The site on this MarR-type helix-turn-helix protein posed a problem of mixed chemistry. Its largely helical surface set valine, alanine and methionine among charged side chains, so a binder had to cover nonpolar ground while providing partners for polar groups otherwise satisfied by water. All structures and outcomes described here were computed, and experiments might show different effects.

Target sequence: MRATNGGFLISQVKQVQGRVFDAMLQEAGIEEFNGAQGRILYILWQEDNLPIVELSRRTGLAKTTLTGMLDRMEEKGILERRFDKKDRRQVRIILSDKARELNDKYNQVSDAMNERFYRGFTDSEIKQFEETLERILRNLTQE

Starting nanobody (VHH) sequence: DVQLQASGGGSVQAGGSLRLSCVASQNVLDFAFMGWYRQVPGSQRERVALIIGSSLTEAGSVEGRFTISRDNAKNSIYLQMNNLKPEDSAVYYCRANGLDSYWGQGTQVTVSS

Here is the predicted structure of the unmutated complex.
């Protein structure tokens, strides 16, 4: 196998993209959460009232990491924990009204980030890149 | 090496207008965001207007009197300032942010009664 650099490059892209996106969120007036927490909110904006186990699965975050992030977000009033009355084993996550109001602005900032991320790419290049990333994810997740 | 050159300041009577310009040394689309800020001596810089990316062209304005715009061909952003008031007197700075933050040297705006 030839020497490769893809894993290191993925790590660099994630770090740089994260720093730029956090700055964009803050300057746009979104100070309630950072980019990492925004990914949790993105999932909940699509489907609210999810069990923590499902959030862990969809984000790929370890449960301990996710629990810490949720604690800080709850302290800031962005989301709440609720026990499911029909299944007491489940703790569900529910968006606050404050968080629901931020969806549109977050999406505008996210769209601006995607413009920067893919600048100069053709649609074909984007499709091939994302398909390659998905193939790598399948290799890493035993699918 | 990013350089920003702000200009267009000056003295004007209350009710007047000014247009500030900021020329970047590279394509303005290369930045995550650009904006205008102002500072009165002894105070922190205040954001006046913002452009994020290419599609989000207005993030805020002071009482609707200021309008930010961009001319990609001239690598420039502008601040159109209408109905100026004495409290608008300040040094105005442009900013561009990519991985790092870059500031212009500022241009003085003085509004007299």
């Amino acid at each position: 196998m030839r020497a490769t650099n893809g894993g290191f490059l993925i790590s660099q892209v994630k770090q740089v993209q994260g720093r730029v996106f956090d700055a964009m969120l803050q300057e746009a007036g979104i100070e309630e959460f950072n980019g990492a927490q925004g990914r949790i909110l993105y999932i909940l904006w699509q489907e609210d009232n999810l069990p923590i186990v499902e959030l862990s699965r969809r984000t790929g975050l370890a449960k301990t990491t996710l629990t810490g992030m949720l604690d800080r977000m709850e302290e800031k009033g962005i989301l709440e924990r609720r026990f499911d009355k029909k299944d007491r084993r489940q703790v569900r996550i529910i968006l606050s009204d404050k968080a629901r109001e931020l969806n549109d602005k977050y999406n505008q900032v996210s769209d601006a980030m995607n413009e920067r991320f893919y600048r100069g790419f053709t649609d074909s290049e984007i499709k091939q890149f994302e398909e390659t990333l998905e193939r790598i994810l399948r290799n890493l997740t035993q699918e | 090496d990013v350089q920003l050159q702000a200009s267009g300041g000056g003295s004007v009577q209350a009710g007047g207008s000014l247009r500030l310009s900021c020329v970047a040394s590279q394509n303005v689309l290369d930045f995550a965001f650009m904006g205008w800020y102002r500072q009165v001596p002894g105070s922190q810089r205040e954001r006046v207007a913002l452009i994020i990316g290419s599609s989000l062209t207005e993030a805020g304005s002071v009482e609707g009197r200021f309008t930010i715009s961009r001319d990609n061909a001239k690598n420039s952003i502008y601040l159109q300032m209408n109905n100026l008031k004495p409290e608008d007197s300040a040094v105005y700075y442009c900013r561009a942010n990519g991985l790092d933050s870059y500031w212009g040297q500022g241009t003085q705006v003085t509004v007299s009664s």

Numbering ran sequentially along each chain, without an antibody scheme. In the starting model, binder Y37, R47, L50 and R95 gathered around target E27. CDR1 met target A23, M24, E27, R116 and R119, CDR2 met target A28, Q108 and E115, and CDR3 also reached target V16. Each candidate was built on, and compared with, the best design so far, called the reference. All swaps were in the binder.

## Candidate 1: T57S and S101D

Neither T57 in CDR2 nor S101 in CDR3 had a persistent contact with the target. The double variant was predicted to bind better and became the reference. The new residues also stayed off the target, but binder S55 gained a backbone hydrogen bond to target Q108. An indirect effect on loop shape was plausible, though neither swap could be credited alone.

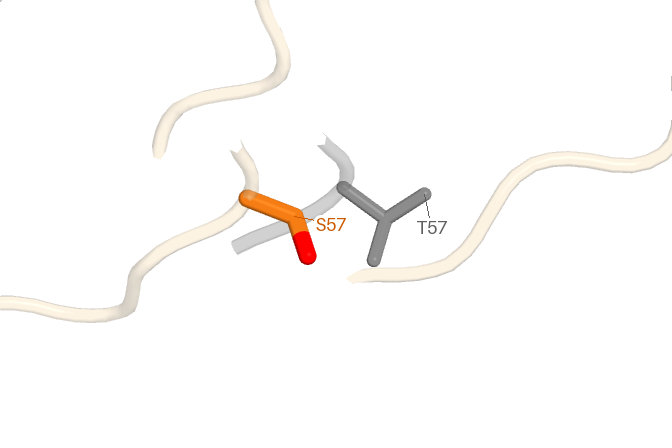
T57S is shown with the old side chain gray and the new one orange; target residues, blue in close-ups, were too distant to draw. The close-ups each come from a single predicted structure, whose polar contacts are dashed; some don't hold up in repeat predictions, and the text doesn't count them.

## Candidate 2: S55T

S55 in CDR2 lay against target Q108 and hydrogen-bonded to it through the binder backbone. With threonine here, predicted engagement was enhanced, and the swap was kept. T55 retained those contacts, added a hydrogen bond to the backbone of target Q108 and touched target D111. Threonine keeps a hydroxyl while adding a methyl group, which probably improved packing and steadied the loop.

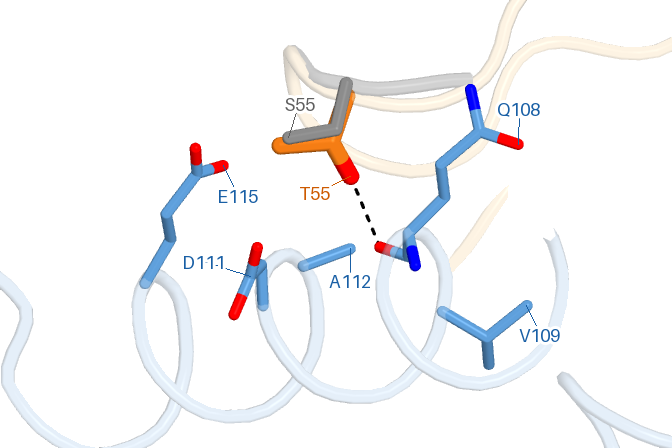
S55T is shown with target Q108, V109, D111, A112 and E115.

## Candidate 3: S54A

S54 in CDR2 hydrogen-bonded to target E115 through both backbone and side chain. Put simply, alanine was predicted to make the binder hold far less tightly. A54 kept only the backbone bond, and neighboring T55 lost its backbone bond to target Q108 and its packing against Q108 and D111. The hydroxyl appeared both to satisfy the carboxylate and to position the adjoining loop.

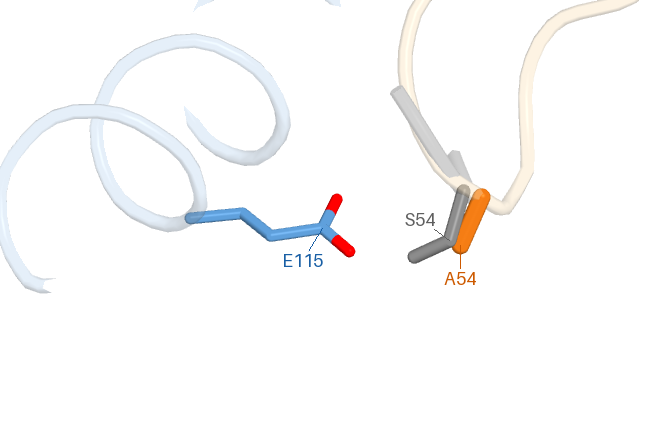
S54A is shown with target E115.

## Candidate 4: I52G

I52 in CDR2 rested against target M24. Under I52G, computed affinity fell sharply. The complex could not be modelled reliably, leaving the new contacts unknown. Glycine removes the nonpolar side chain and frees the backbone, and either change could have unsettled the fit.

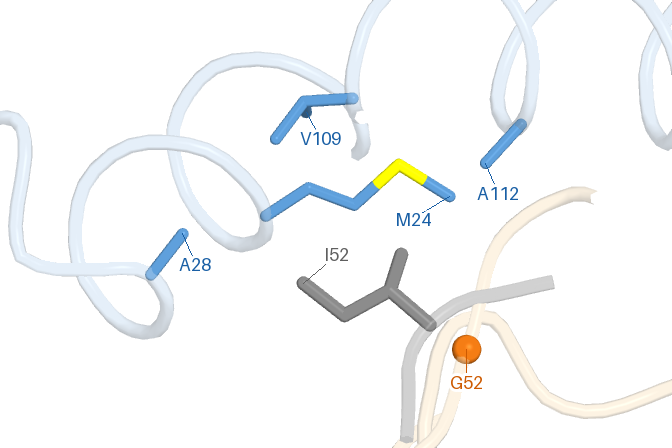
I52G is overlaid on the reference pose, with target M24, A28, V109 and A112.

## Candidate 5: T55A and R95Y

T55 in CDR2 contacted target Q108 and D111, while R95 in CDR3 formed a salt bridge with target E27. Considered together, the swaps greatly worsened predicted binding. No dependable binding geometry emerged. Tyrosine cannot supply arginine's charge and alanine lacks threonine's hydroxyl, so either might have contributed.

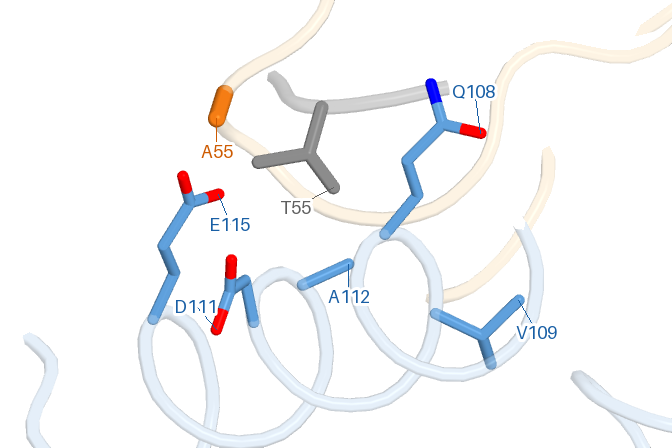
T55A is overlaid on the reference pose, with target Q108, V109, D111, A112 and E115.

## Candidate 6: A32T and S54D

A32 in CDR1 sat against target M24 and R116, and S54 in CDR2 hydrogen-bonded to target E115. This pair of swaps underperformed the reference by a wide margin in the prediction. The binder's placement was uncertain. Aspartate may have repelled target E115, and branched threonine may have crowded the alanine site, but the effects were not separated.

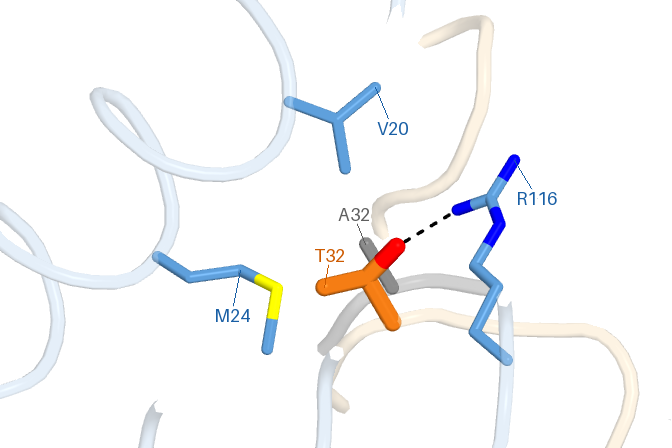
A32T is shown with target V20, M24 and R116.

## Candidate 7: F33R

F33 in CDR1 covered target A23, M24 and E27. The arginine variant was predicted to bind far worse, and it yielded no trustworthy arrangement on the target. Although target E27 offered a possible charge partner, a flexible cation was probably a poor substitute for a ring lying across alanine and methionine.

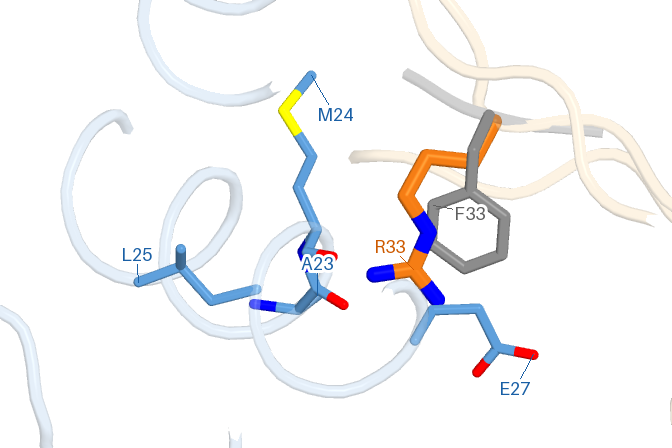
F33R is overlaid on the reference pose, with target A23, M24, L25 and E27.

## Candidate 8: D30S and L56F

D30 in CDR1 made a salt bridge with target R119 and a backbone hydrogen bond to target R116; L56 in CDR2 touched target Q108. With both swaps, expected engagement was roughly preserved, and the reference stayed unchanged. S30 kept only the backbone bond, while F56 spread over target A28, K105, Q108 and V109. Binder I52 gained contact with target A112, and binder T55 lost its backbone bond to target Q108. Added packing may have offset the polar losses, or neither swap mattered much.

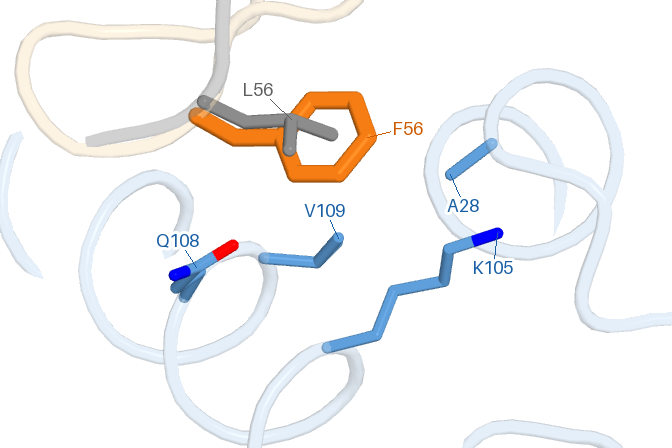
L56F is shown with target A28, K105, Q108 and V109.

## Candidate 9: G98N

G98 in CDR3 only grazed target V20 and R116. In short, asparagine made the modelled binder hold more tightly, and this candidate became the reference. N98 hydrogen-bonded to target R116, as did the backbone of binder L29, and binder L99 gained packing against target R19. The amide probably helped by offering arginine an acceptor where glycine had no side chain.

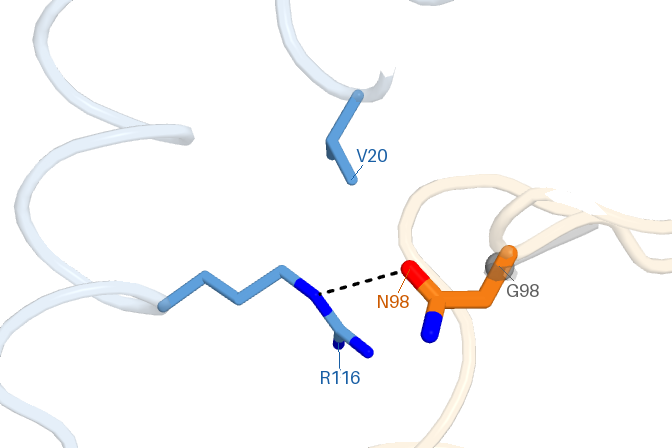
G98N is shown with target V20 and R116.

## Candidate 10: D30T and L50F

D30 in CDR1 engaged target R116 and R119, and L50 in CDR2 lay against target E27 and A28. Under these swaps, predicted affinity dropped steeply. T30 lost the salt bridge, and F50 touched only target A28, with binder I52 now meeting target E27 and A28. Binder L29 and F31 lost backbone bonds to target R116, and binder F33 left target A23. Because the salt bridge had been lost without net cost in candidate 8, displacement by the larger ring was a reasonable but unproven explanation.

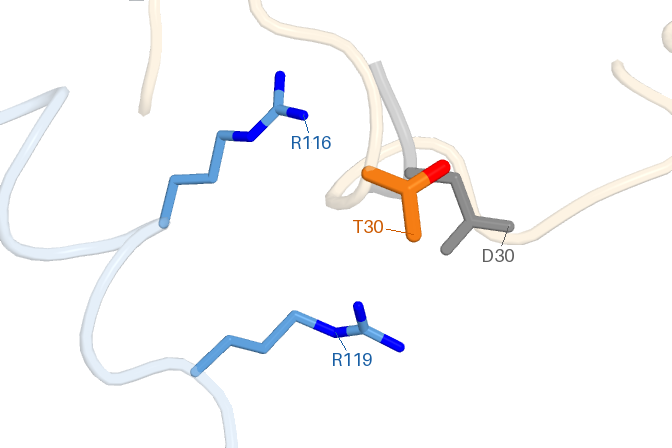
D30T is shown with target R116 and R119.

## Candidate 11: L99Y

L99 in CDR3 packed against target R19 and V20. Tyrosine at this position greatly worsened computed binding. Y99 kept both contacts and added a hydrogen bond to target R19, and binder I52 gained target A28. However, binder L29 lost its backbone bond to target R116, and binder L56 left target K105. The ring may have shifted the binder, although the contacts did not readily explain so large a loss.

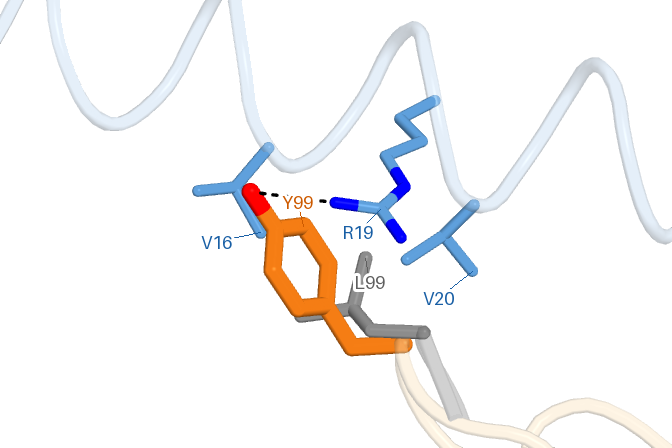
L99Y is shown with target V16, R19 and V20.

## Candidate 12: R95D

R95 in CDR3 paired with the carboxylate of target E27. The aspartate variant fell far below the reference in predicted binding, and its position on the target was unresolved. Charge reversal presumably turned attraction into repulsion. Together with candidate 5, which also removed this arginine, the result suggested a need for the salt bridge.

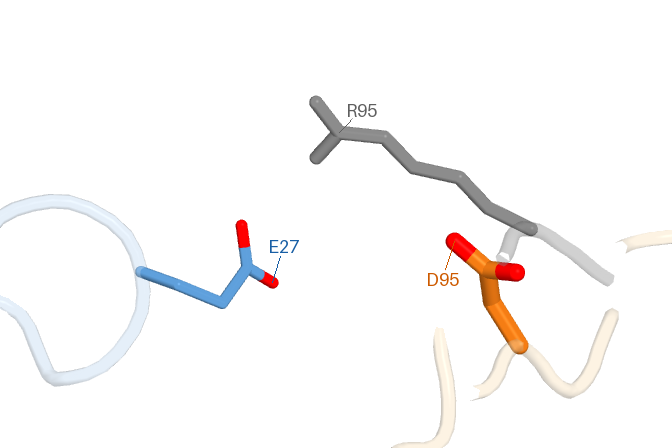
R95D is shown with target E27.

## Candidate 13: A32Y

In the current reference, A32 in CDR1 touched target M24. The tyrosine variant was predicted to bind much worse. No credible bound structure was obtained. There was probably too little room for a ring, a reading consistent with candidate 6, where threonine had accompanied a second swap.

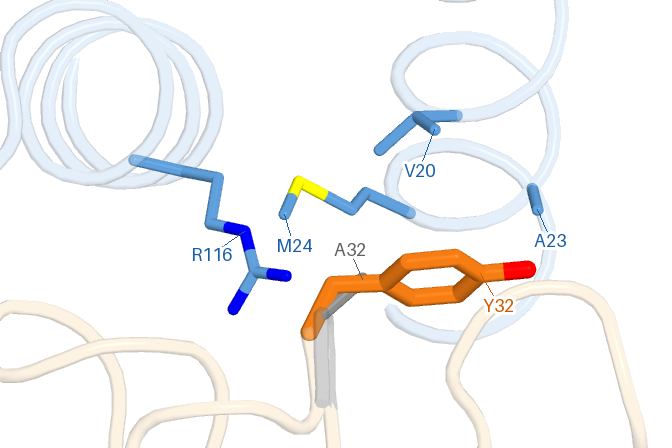
A32Y is shown with target V20, A23, M24 and R116.

## Candidate 14: L99A

L99 provided the CDR3 contact with target R19 and V20. With alanine in its place, expected engagement was severely impaired. A99 scarcely reached either residue. Binder L29 and T55 lost backbone bonds to target R116 and Q108, respectively, and contact with target A28 passed from binder L50 to I52. Since tyrosine had also fared poorly, leucine seemed to offer sufficient reach without excess bulk.

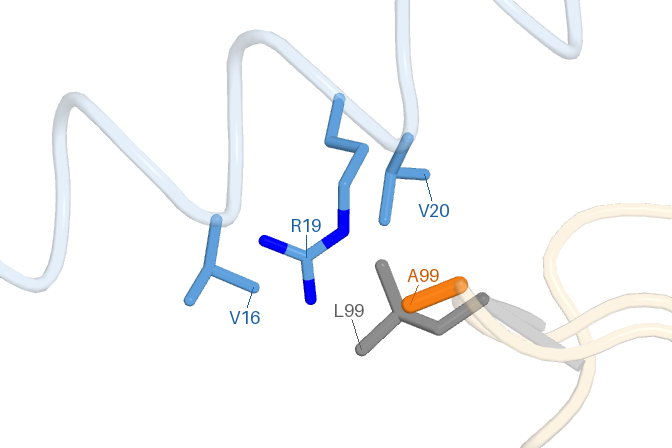
L99A is shown with target V16, R19 and V20.

## Candidate 15: N98L

N98 in CDR3 hydrogen-bonded to target R116. Put plainly, leucine left the modelled binder holding much less tightly. L98 rested against target V20 and R116 without that bond. Binder F31 also lost its backbone bond to target R116, and binder L50 left target A28. As the two side chains are similar in size, the polar amide was the likely source of asparagine's advantage.

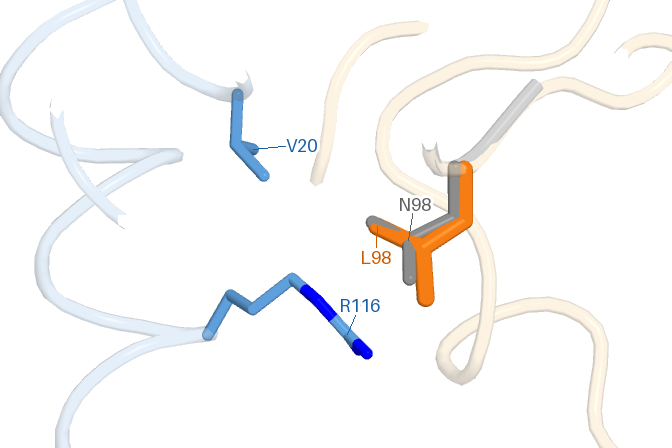
N98L is shown with target V20 and R116.

## Candidate 16: I52Y

I52 in CDR2 still lay against target M24. Under I52Y, predicted affinity went down markedly. The model was too uncertain to assign contacts. With glycine also disfavored, this position appeared to suit a medium nonpolar side chain, which would fill the space without overfilling it.

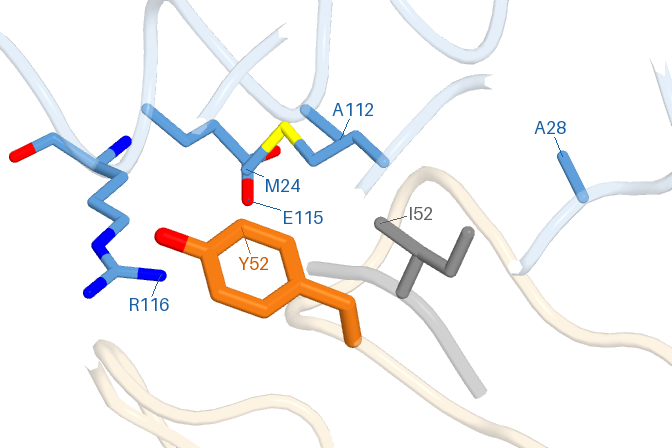
I52Y is shown with target M24, A28, A112, E115 and R116.

## Candidate 17: L56K and N98F

L56 in CDR2 touched target K105 and Q108, and N98 in CDR3 hydrogen-bonded to target R116. Taken together, the swaps made computed binding far worse. The binder found no well-defined placement. Lysine may have repelled target K105, while phenylalanine, like leucine before it, lacked the amide at position 98. Their separate contributions were unknown.

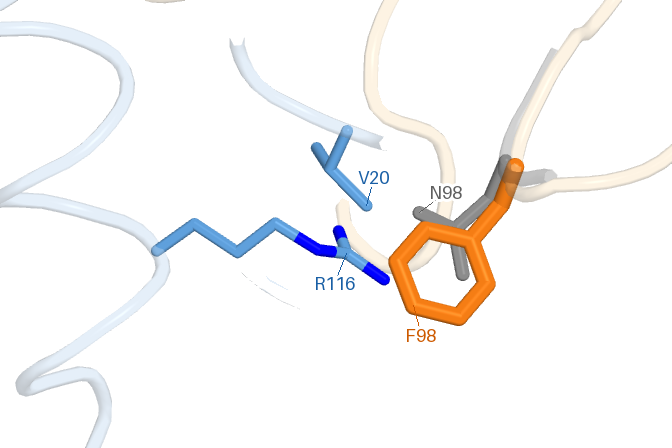
N98F is shown with target V20 and R116.

## Candidate 18: L50Y

L50 in CDR2 contacted target E27 and A28. The tyrosine variant underperformed the reference in the prediction. Y50 kept only target A28, and binder I52 met target E27 and A28. As in candidate 10, binder L29 and F31 lost backbone bonds to target R116, and binder F33 left target A23. This recurrence with binder D30 intact suggested that an aromatic ring at position 50 was enough to disturb CDR1.

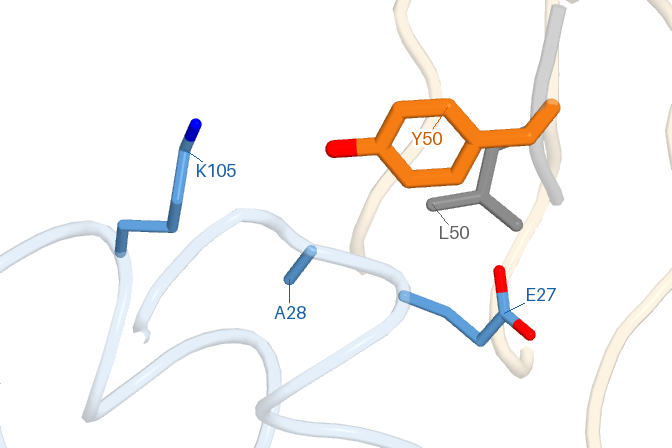
L50Y is shown with target E27, A28 and K105.

## Final design and site preferences

The best design was candidate 9, carrying S55T, T57S, G98N and S101D. It was predicted to bind far better than the starting nanobody, with moderate confidence in the modelled interface.

Final sequence: DVQLQASGGGSVQAGGSLRLSCVASQNVLDFAFMGWYRQVPGSQRERVALIIGSTLSEAGSVEGRFTISRDNAKNSIYLQMNNLKPEDSAVYYCRANNLDDYWGQGTQVTVSS

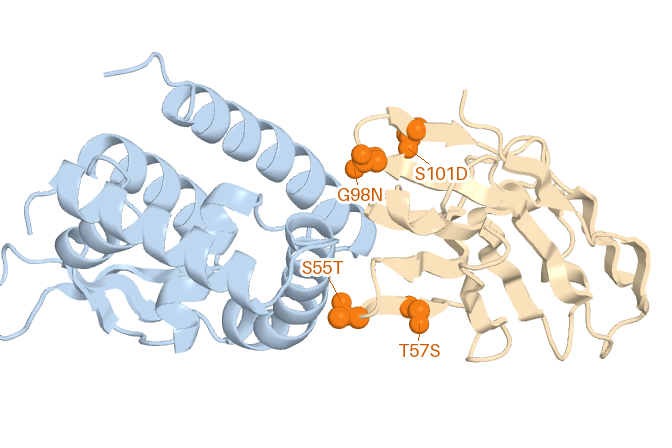
The final complex is shown with the target pale blue, the binder pale orange and the side chains that differ from the start as orange spheres.

The predictions favored a closely fitted nonpolar center: a small binder residue at A32, an aromatic ring at F33 and medium aliphatic side chains at L50 and I52, together covering target A23, M24, E27 and A28. Binder L99 extended this packing to target R19 and V20.

Around that center, they favored matched polar partners. Binder R95 supplied a positive charge to target E27, supported by the untested framework residues Y37 and R47. The hydroxyl of binder S54 served target E115, binder T55 fitted target Q108 and D111, and the amide of binder N98 joined the CDR1 backbone in holding target R116.

The predictions disfavored aromatic bulk at binder positions 32, 50, 52 and 99, trimming of positions 52, 54 and 99, arginine at 33, and loss of the charge at 95 or the amide at 98. Positions 30 and 56 showed some latitude, though only in the paired swap to serine and phenylalanine. An added local contact did not ensure improvement, and the favored swaps were those that added contacts while leaving the rest of the interface in place.